# Side-chain choices in a minibinder against a Clonostachys protein

The target is the SMP-30/Gluconolactonase/LRE-like region domain-containing protein from Clonostachys.

Target sequence: MRFTSFTHMISLAALARVQAKPFPQDGDLNLPTHTVASVNQAGSWLENLAVRPNGDLLVTMMVPDSTLYHVQSPGSANAQLVPLYKFPNATGLVGITELGNDRFAVNMHNFSSFVTPVADTGAVWEISFSNTHKDDFTARKVTVIKGAGFLNGMTPFTTKNNKSPKCKAETSLIVADSYAGVIRRVDLSTGTYETILDAPELKPGADSPFGVNGVHVRGDHLYFTNTALRALYRIAIDSSGFPLKNAAVEVLLSLPDIAIIDDFAFDKKGNIWAAASSNNTVLVIYKNGGSKEYSTYKSAAGEITSLALGGVTATAFGKGGDSHTLFASTSGASAFPVNGTATEPGKVVAVDLSSVL

Starting minibinder: MELSDLELAKLFLGFGQFDKKAEEYKELLKEAKEDKNTRRFIYMFINNHPQIKKRYEEFKKKHPDLDPDESLIKMLEEFVELIEEAEK

The predicted pose of the binder on its target:
Amino acid sequence: MRFTSFTHMISLAALARVQAKPFPQDGDLNLPTHTVASVNQAGSWLENLAVRPNGDLLVTMMVPDSTLYHVQSPGSANAQLVPLYKFPNATGLVGITELGNDRFAVNMHNFSSFVTPVADTGAVWEISFSNTHKDDFTARKVTVIKGAGFLNGMTPFTTKNNKSPKCKAETSLIVADSYAGVIRRVDLSTGTYETILDAPELKPGADSPFGVNGVHVRGDHLYFTNTALRALYRIAIDSSGFPLKNAAVEVLLSLPDIAIIDDFAFDKKGNIWAAASSNNTVLVIYKNGGSKEYSTYKSAAGEITSLALGGVTATAFGKGGDSHTLFASTSGASAFPVNGTATEPGKVVAVDLSSVL
Amino acid sequence: MELSDLELAKLFLGFGQFDKKAEEYKELLKEAKEDKNTRRFIYMFINNHPQIKKRYEEFKKKHPDLDPDESLIKMLEEFVELIEEAEK
């Protein structure tokens, strides 16, 4: 026997509302949001996004196909999600990251169902734009990672030799594998790959197959979220981007009420703006001084009963004229429908940071 | 508002993609039988959907000799059968 509220479909009646109680509201920022553009296709899921040097967005679709979308001038009133490229031999895109010089890495799988990657189809491709004022690009397959479970968040690491000025920087990719529960490294020039971190803090759990999800480098640390373990972590890395010998994974913040913590982005002060997908919110996690950095956070935008950030998956800061905007990709709450039933197509949302920057 | 049994079955098996055919839902059922990560995802979904969670808990009470995975699979089989009947 289950209850229903007229106004909100309070699913298992008062019990459902209690069990699904929104994230604590004390101290919420309630930053303004608006829809930038929508896929306008039922069941669509936008998983991640990156910002071009010219300020345009690139947005990955995981469901129902492997389309990379472009959003020109995302701050304009007429912004649209326009298909840029549909990747061959893949059915869905997952992570994307900027490599510099208007180049991007994208990962993908062939999925046999909505959540089951076909074995040995996890691929990494590079997208390179030839002109920052135009949309002409090239695409190349960098590698296929045999044994990949579910490739997810990505971030570059660029090394420089301290030899002569003629030595060129090398860029590698740090890639989360959510199902395998490892962090992998891909050499962009050769396509070779290896596991660089395999620790308990990366693993999936009984209640979710998604272990490590978002990954980002800041300073001399690698930061990552684990969806199943509901926490934010970091580990020290060396000048080549490898975990330091004997470095321990540090738990920065436990988020027990966030069933799906997804990707995130750093602001200039080092605060973390994270997609709490299950809660339809963006969190801001504060970089505090002292011994317990990242010990406090607030809900910055969205709320569990609203589709405004429904199933938010990733965040990225705007550039240029959009420098006071945080852009977010959404799944339309497909995994956790609002009030048990309400979903919408994937979209890009702008969060207005003017009052807090 | 409570979903009908058919609506609940489609929501659960299709992640809000209500226009799928029964054969596509059978694919999820097959994967749930064979793959631990598929079952983990389904449990994540159940644990965060009060009406589905209530239905799963009621199903487990009706089948006390089944372990959680067996109960899940049997409930999913009943949902697929419901969708198949609706297509006729």

All structures and binding changes described here are computational predictions, not experimental observations.

## The binder's N-terminal loops

The predicted outcome of p.Glu2Lys for engagement of the target is essentially no change. Neither glutamate nor lysine at this binder loop position holds a lasting contact with the target, which may explain why reversing the charge matters little, although the binder shifts its placement. The starting design remains the running best.

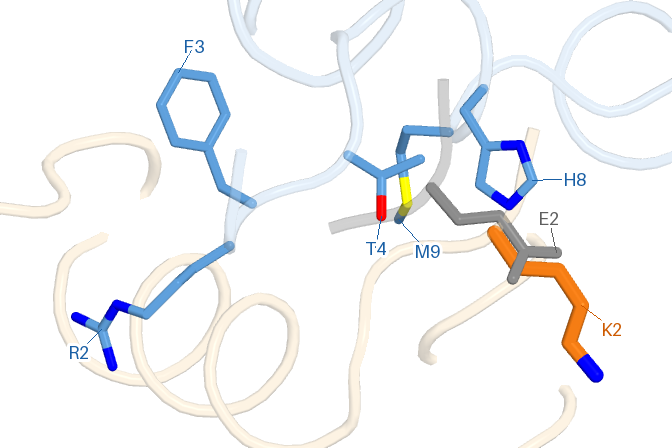
The p.Glu2Lys replacement, with the old side chain in gray, the new one in orange, and target residues Arg2, Phe3, Thr4, His8 and Met9 in blue. Dashes in these pictures mark polar contacts in a single prediction; some don't hold up in repeat predictions, and the text doesn't count them.

With p.Phe15Leu in place, predicted binding stays level. In this binder loop, both side chains rest against target Phe114, suggesting that an aliphatic group can serve that hydrophobic contact about as well as a ring. The running best keeps Phe15.

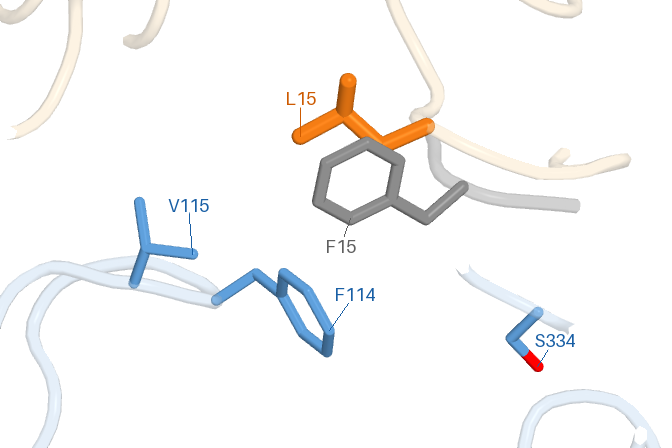
The p.Phe15Leu replacement beside target Phe114, Val115 and Ser334.

## Helices facing target Ala335, Pro337 and Phe114

If we introduce p.Phe45Lys, we see tighter predicted binding. The phenylalanine in binder helix 3 lies against target Ala335, whereas the lysine only grazes target Ser334, Ala335 and Phe336. Meanwhile, binder Leu11 gains contact with target Pro337. A flexible chain in place of a bulky ring may let this target loop settle against the binder. This mutant becomes the running best.

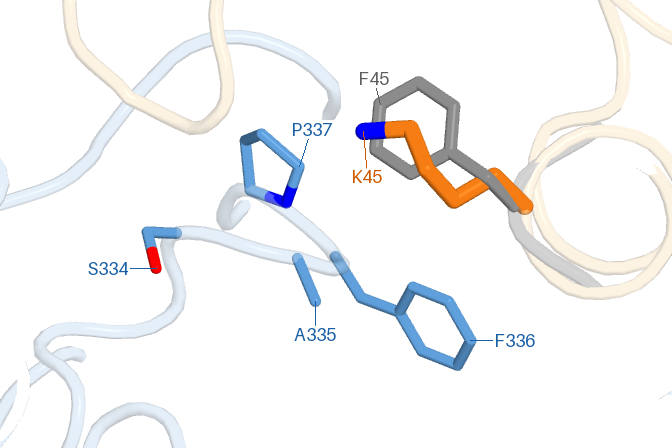
The p.Phe45Lys replacement beside target Ser334, Ala335, Phe336 and Pro337.

When p.Leu11Ile is introduced, the modelled complex is tighter. In binder helix 1, the leucine meets target Pro337, while the isoleucine meets target Thr341. The two side chains are equal in size, so the gain plausibly comes from shape, as isoleucine branches closer to the backbone. The replacement is carried forward.

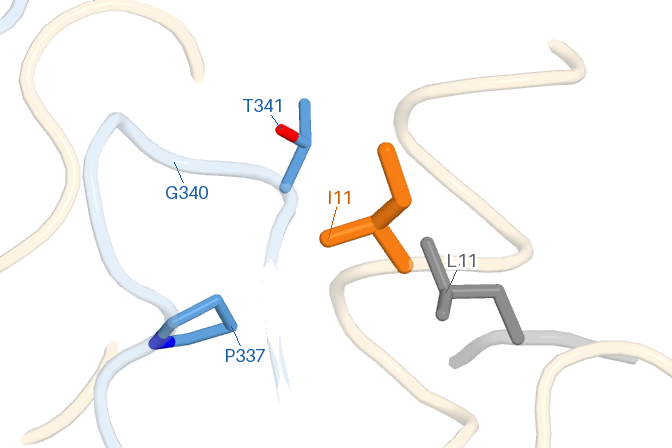
The p.Leu11Ile replacement with target Pro337, Gly340 and Thr341.

The computed outcome of p.Phe12Leu/p.Leu28Val is an improvement in binding. In binder helix 1, Phe12 has no persistent target contact, while Leu12 brushes target Phe114. In helix 2, binder Val28 preserves the leucine's contact with that same ring. Elsewhere, binder Lys45 trades a hydrogen bond to the backbone of target Ala335 for packing against that residue, and binder Ile11 and Phe41 lose contact with target Thr341 and Val115, respectively. Smaller hydrophobic side chains may accommodate the target's ring better, but neither replacement can be credited alone. Both join the running best.

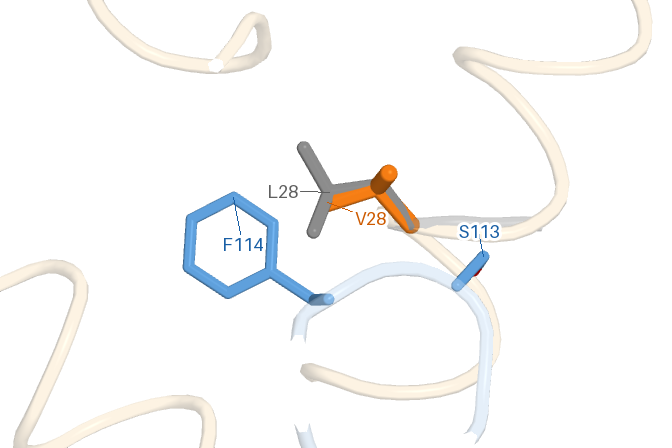
The p.Leu28Val replacement with target Ser113 and Phe114.

## Polar contacts around target Ser112, Gly205 and Gly340

With p.Glu31Gln in place, binding is predicted to hold steady. Glu31, in binder helix 2, hydrogen-bonds to target Ser112 and Ser113 and to the backbone of Ser113 and Phe114. Glutamine keeps the Ser112 bond and leans on Ser113, while binder Phe41 and Lys45 pick up target Val115 and Phe114, respectively. The negative charge appears dispensable, but the running best retains Glu31.

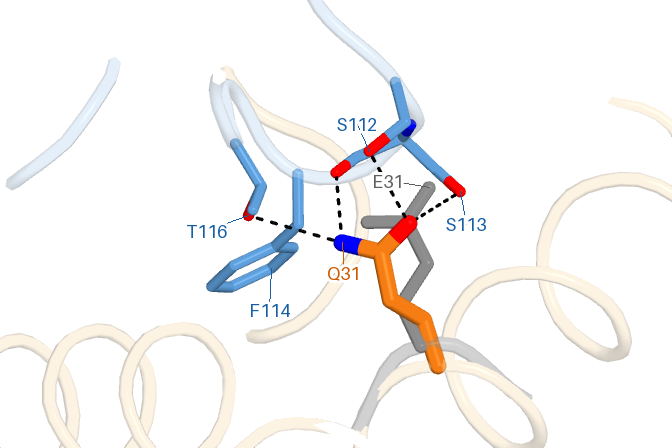
The p.Glu31Gln replacement with target Ser112, Ser113, Phe114 and Thr116.

If we introduce p.Val28Ile/p.Arg40Glu, we can expect about the same binding. Binder Ile28 reaches target Ser113 as well as Phe114. Arg40, in binder helix 3, hydrogen-bonds to the backbone of target Gly205 and lies along Ala206, Ser208 and Pro209; glutamate keeps only the proline contact. The binder shifts, its Asn37 and Phe41 leaving target Pro209 as its Ile11 and Lys45 meet target Thr341 and Phe114, respectively. Gains may offset losses, and neither replacement is kept.

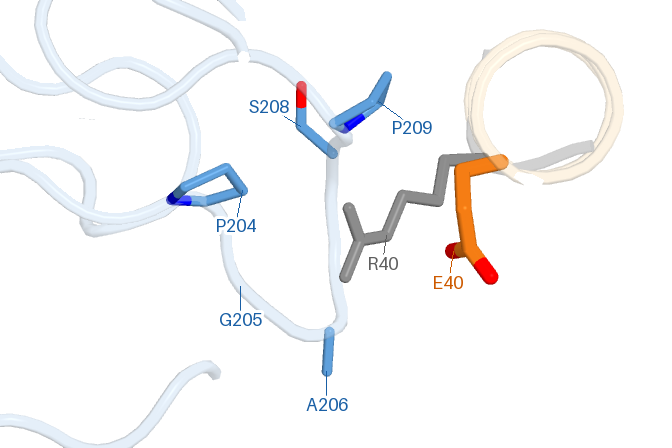
The p.Arg40Glu replacement near target Gly205, Ala206, Ser208 and Pro209.

When p.Glu31His/p.His49Met is introduced, the predicted complex is weaker. Binder His31 touches target Ser113 but makes none of the glutamate's hydrogen bonds. His49, in a binder loop, rests on target Gly340 and hydrogen-bonds to its backbone; methionine contacts target Phe336, Pro337 and Gly340 without that bond. The binder moves, gaining contacts around target Gly340 to Thr343 but losing others, including that of binder Met44 with target Phe210. The added packing may not repay the lost hydrogen bonds, though the two replacements cannot be judged separately. The running best stands.

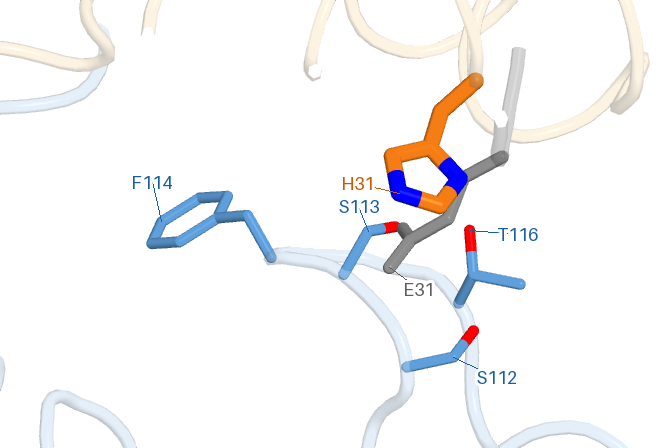
The p.Glu31His replacement with target Ser112, Ser113, Phe114 and Thr116.

For p.Glu31Lys, the predicted outcome is no appreciable change in engagement. The lysine gives up the glutamate's hydrogen bonds and lies against target Thr116, while binder Gln17 and Lys45 gain target Ala42 and Phe114, respectively. Those bonds therefore seem replaceable, which casts suspicion on binder position 49 in the preceding mutant. The lysine is not carried forward.

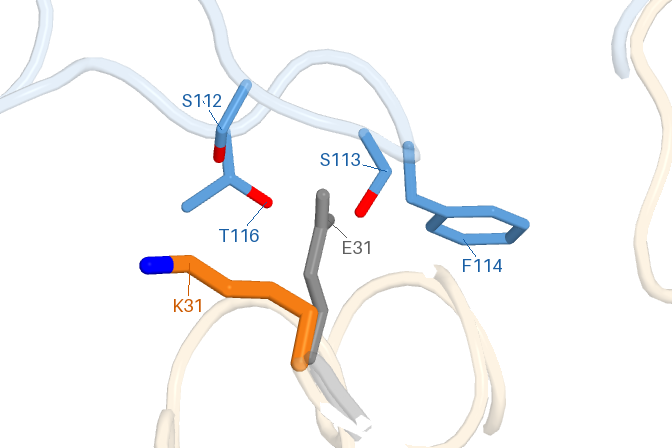
The p.Glu31Lys replacement with target Ser112, Ser113, Phe114 and Thr116.

With p.Glu31Asn/p.His49Gln in place, computed binding falls sharply. In place of the glutamate's network, binder Asn31 hydrogen-bonds to target Ser113 and touches Thr116. Binder Gln49 loses the histidine's hold on target Gly340 and finds no stable partner. As the binder shifts, its Phe41 gains target Val115, but its Thr38 and Ile42 leave target Phe114 and its Met44 leaves target Phe210. Since position 31 tolerates other residues, losing His49 is a plausible cause, although the short asparagine may contribute. The mutant is set aside.

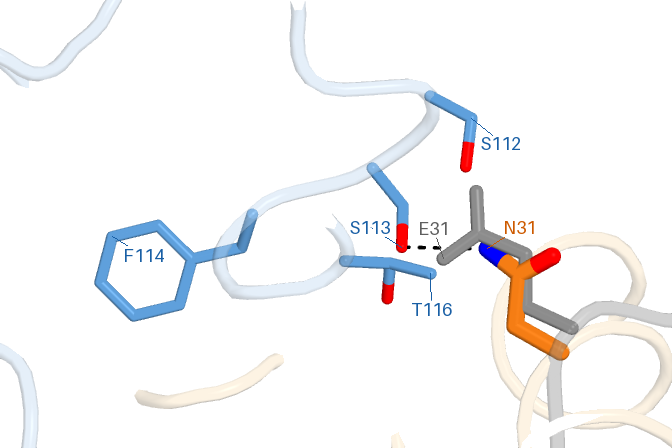
The p.Glu31Asn replacement with target Ser112, Ser113, Phe114 and Thr116.

## The target loops around Pro209 and Phe336

If we introduce p.Ile11Leu/p.Arg40His, we see much looser predicted binding. Binder Ile11 sits against target Pro337 in the running best, whereas leucine only skims target Pro337 and Gly340. Binder His40 preserves the arginine's bond to target Gly205 and its contacts with Ala206 and Pro209, but loses Ser208. Undoing the favorable isoleucine probably explains part of the drop, and the shorter, stiffer histidine may add to it. Neither replacement is retained.

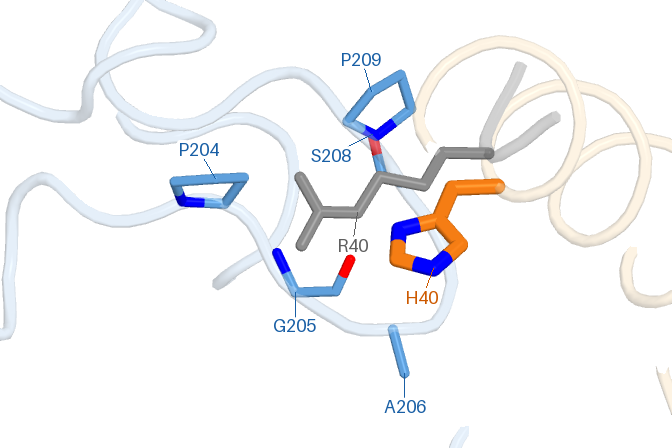
The p.Arg40His replacement near target Gly205, Ala206, Ser208 and Pro209.

When p.Gly14Pro is introduced, the complex is predicted to weaken. Gly14, in a binder loop, lightly touches target Ser334, while proline makes no sustained contact. Binder Phe41 gains target Val115, but binder Met44 loses target Phe210. Proline restricts the backbone far more than glycine, so it may distort the loop and disturb nearby packing. The running best keeps its glycine.

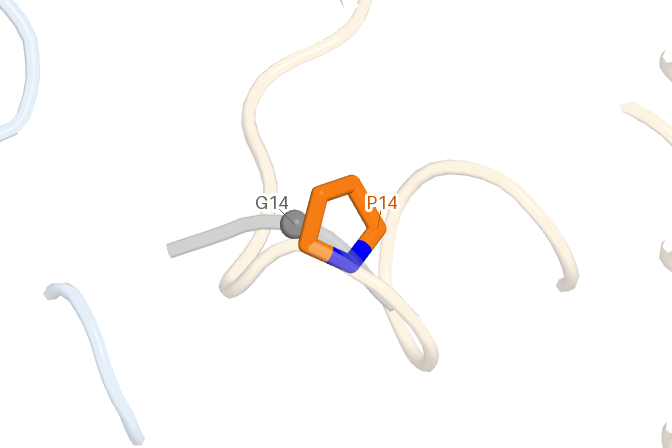
The p.Gly14Pro replacement, with no target residue near enough to be drawn.

The modelled outcome of p.Arg40Lys is much the same engagement of the target. Lysine, also long, flexible and positively charged, reproduces the hydrogen bond to the backbone of target Gly205 and the packing along Ala206, Ser208 and Pro209. Target Asp207 gains packing from binder Tyr43 and a backbone-to-backbone hydrogen bond with binder Met44, without evident benefit. Arg40 stays in the running best.

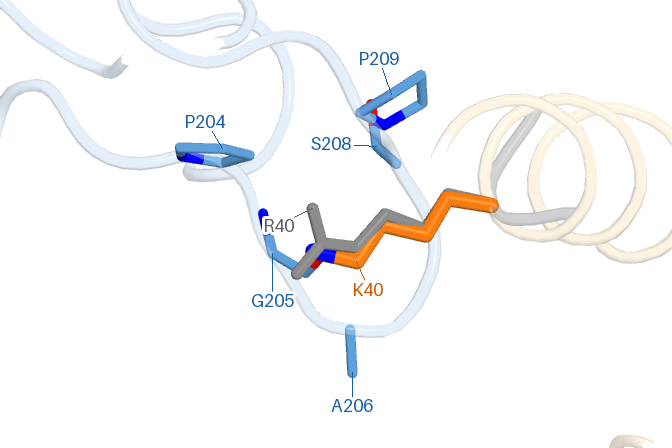
The p.Arg40Lys replacement near target Gly205, Ala206, Ser208 and Pro209.

With p.Arg40Phe/p.His49Leu in place, predicted binding drops steeply. Binder Phe40 still covers target Ala206, Ser208 and Pro209 but cannot make the bond to Gly205. Binder Leu49 meets target Phe336 instead of bonding to Gly340. The binder repositions, forming hydrogen bonds to target Ala42 and Thr343 while its Asn37 and Phe41 lose target Pro209. Removing both polar links to the target backbone may be the cause, though each one's share is unknown. The running best is unchanged.

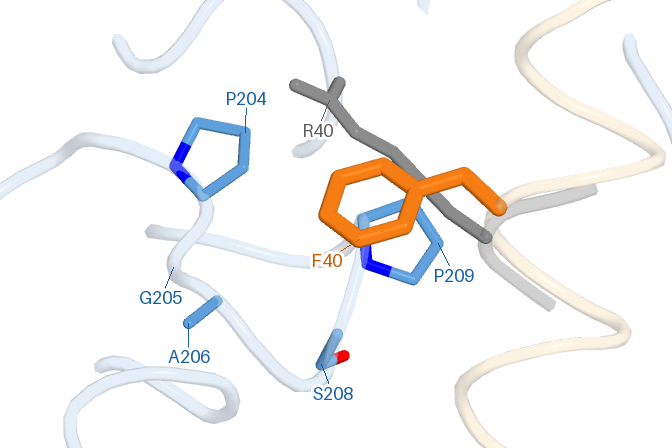
The p.Arg40Phe replacement near target Gly205, Ala206, Ser208 and Pro209.

If we introduce p.Tyr43Phe, we see steady computed binding. Tyr43, in binder helix 3, makes only glancing contact with target Ala206 and Asp207, and phenylalanine just brushes Asp207. The hydroxyl group seems to contribute little, and the replacement is not adopted.

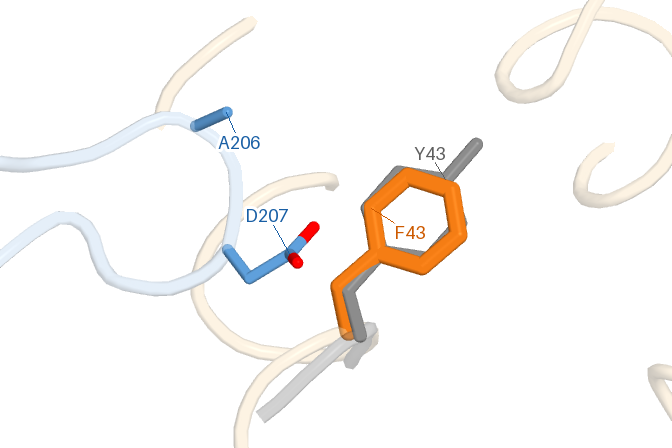
The p.Tyr43Phe replacement beside target Ala206 and Asp207.

## The whole interface

The best design overall carries p.Leu11Ile/p.Phe12Leu/p.Leu28Val/p.Phe45Lys. It is predicted to bind far better than the start, and its interface is modelled with confidence.

Final sequence: MELSDLELAKILLGFGQFDKKAEEYKEVLKEAKEDKNTRRFIYMKINNHPQIKKRYEEFKKKHPDLDPDESLIKMLEEFVELIEEAEK

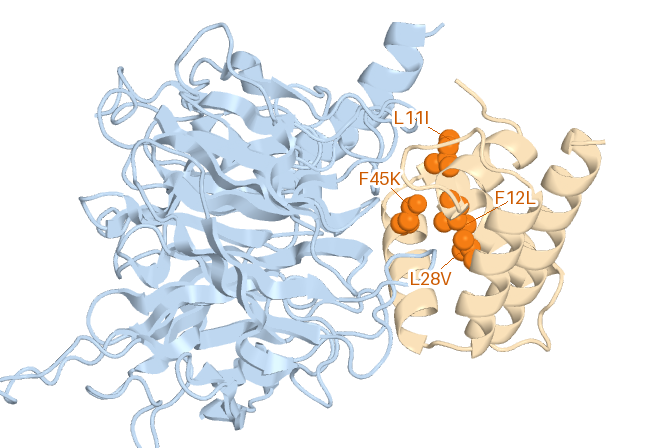
The final complex, with the target in pale blue, the binder in pale orange and the side chains that differ from the start as orange spheres.

The predictions favor a hydrophobic center set against the target's loops. Binder Phe15, Val28, Thr38, Phe41 and Ile42 surround target Phe114, while binder Phe41 and Met44 meet target Phe210, and binder Met44 and Asn48 meet target Phe336. Larger side chains are not always preferred: the binder fares better with Leu12 and Val28 as a pair, with isoleucine over leucine at 11, and with lysine over phenylalanine at 45.

Around this center, the predictions favor keeping binder His49 for the backbone of target Gly340, and arginine or lysine at binder position 40 for the backbone of target Gly205. Both preferences need caution, since His49 is only ever replaced alongside another residue, and Glu40 is tolerated together with Ile28. Binder position 31 accepts glutamate, glutamine or lysine, position 15 accepts leucine, and position 43 needs no hydroxyl. The changes predicted to be worth avoiding are proline at binder position 14 and the combinations that remove His49 or put a ring at position 40.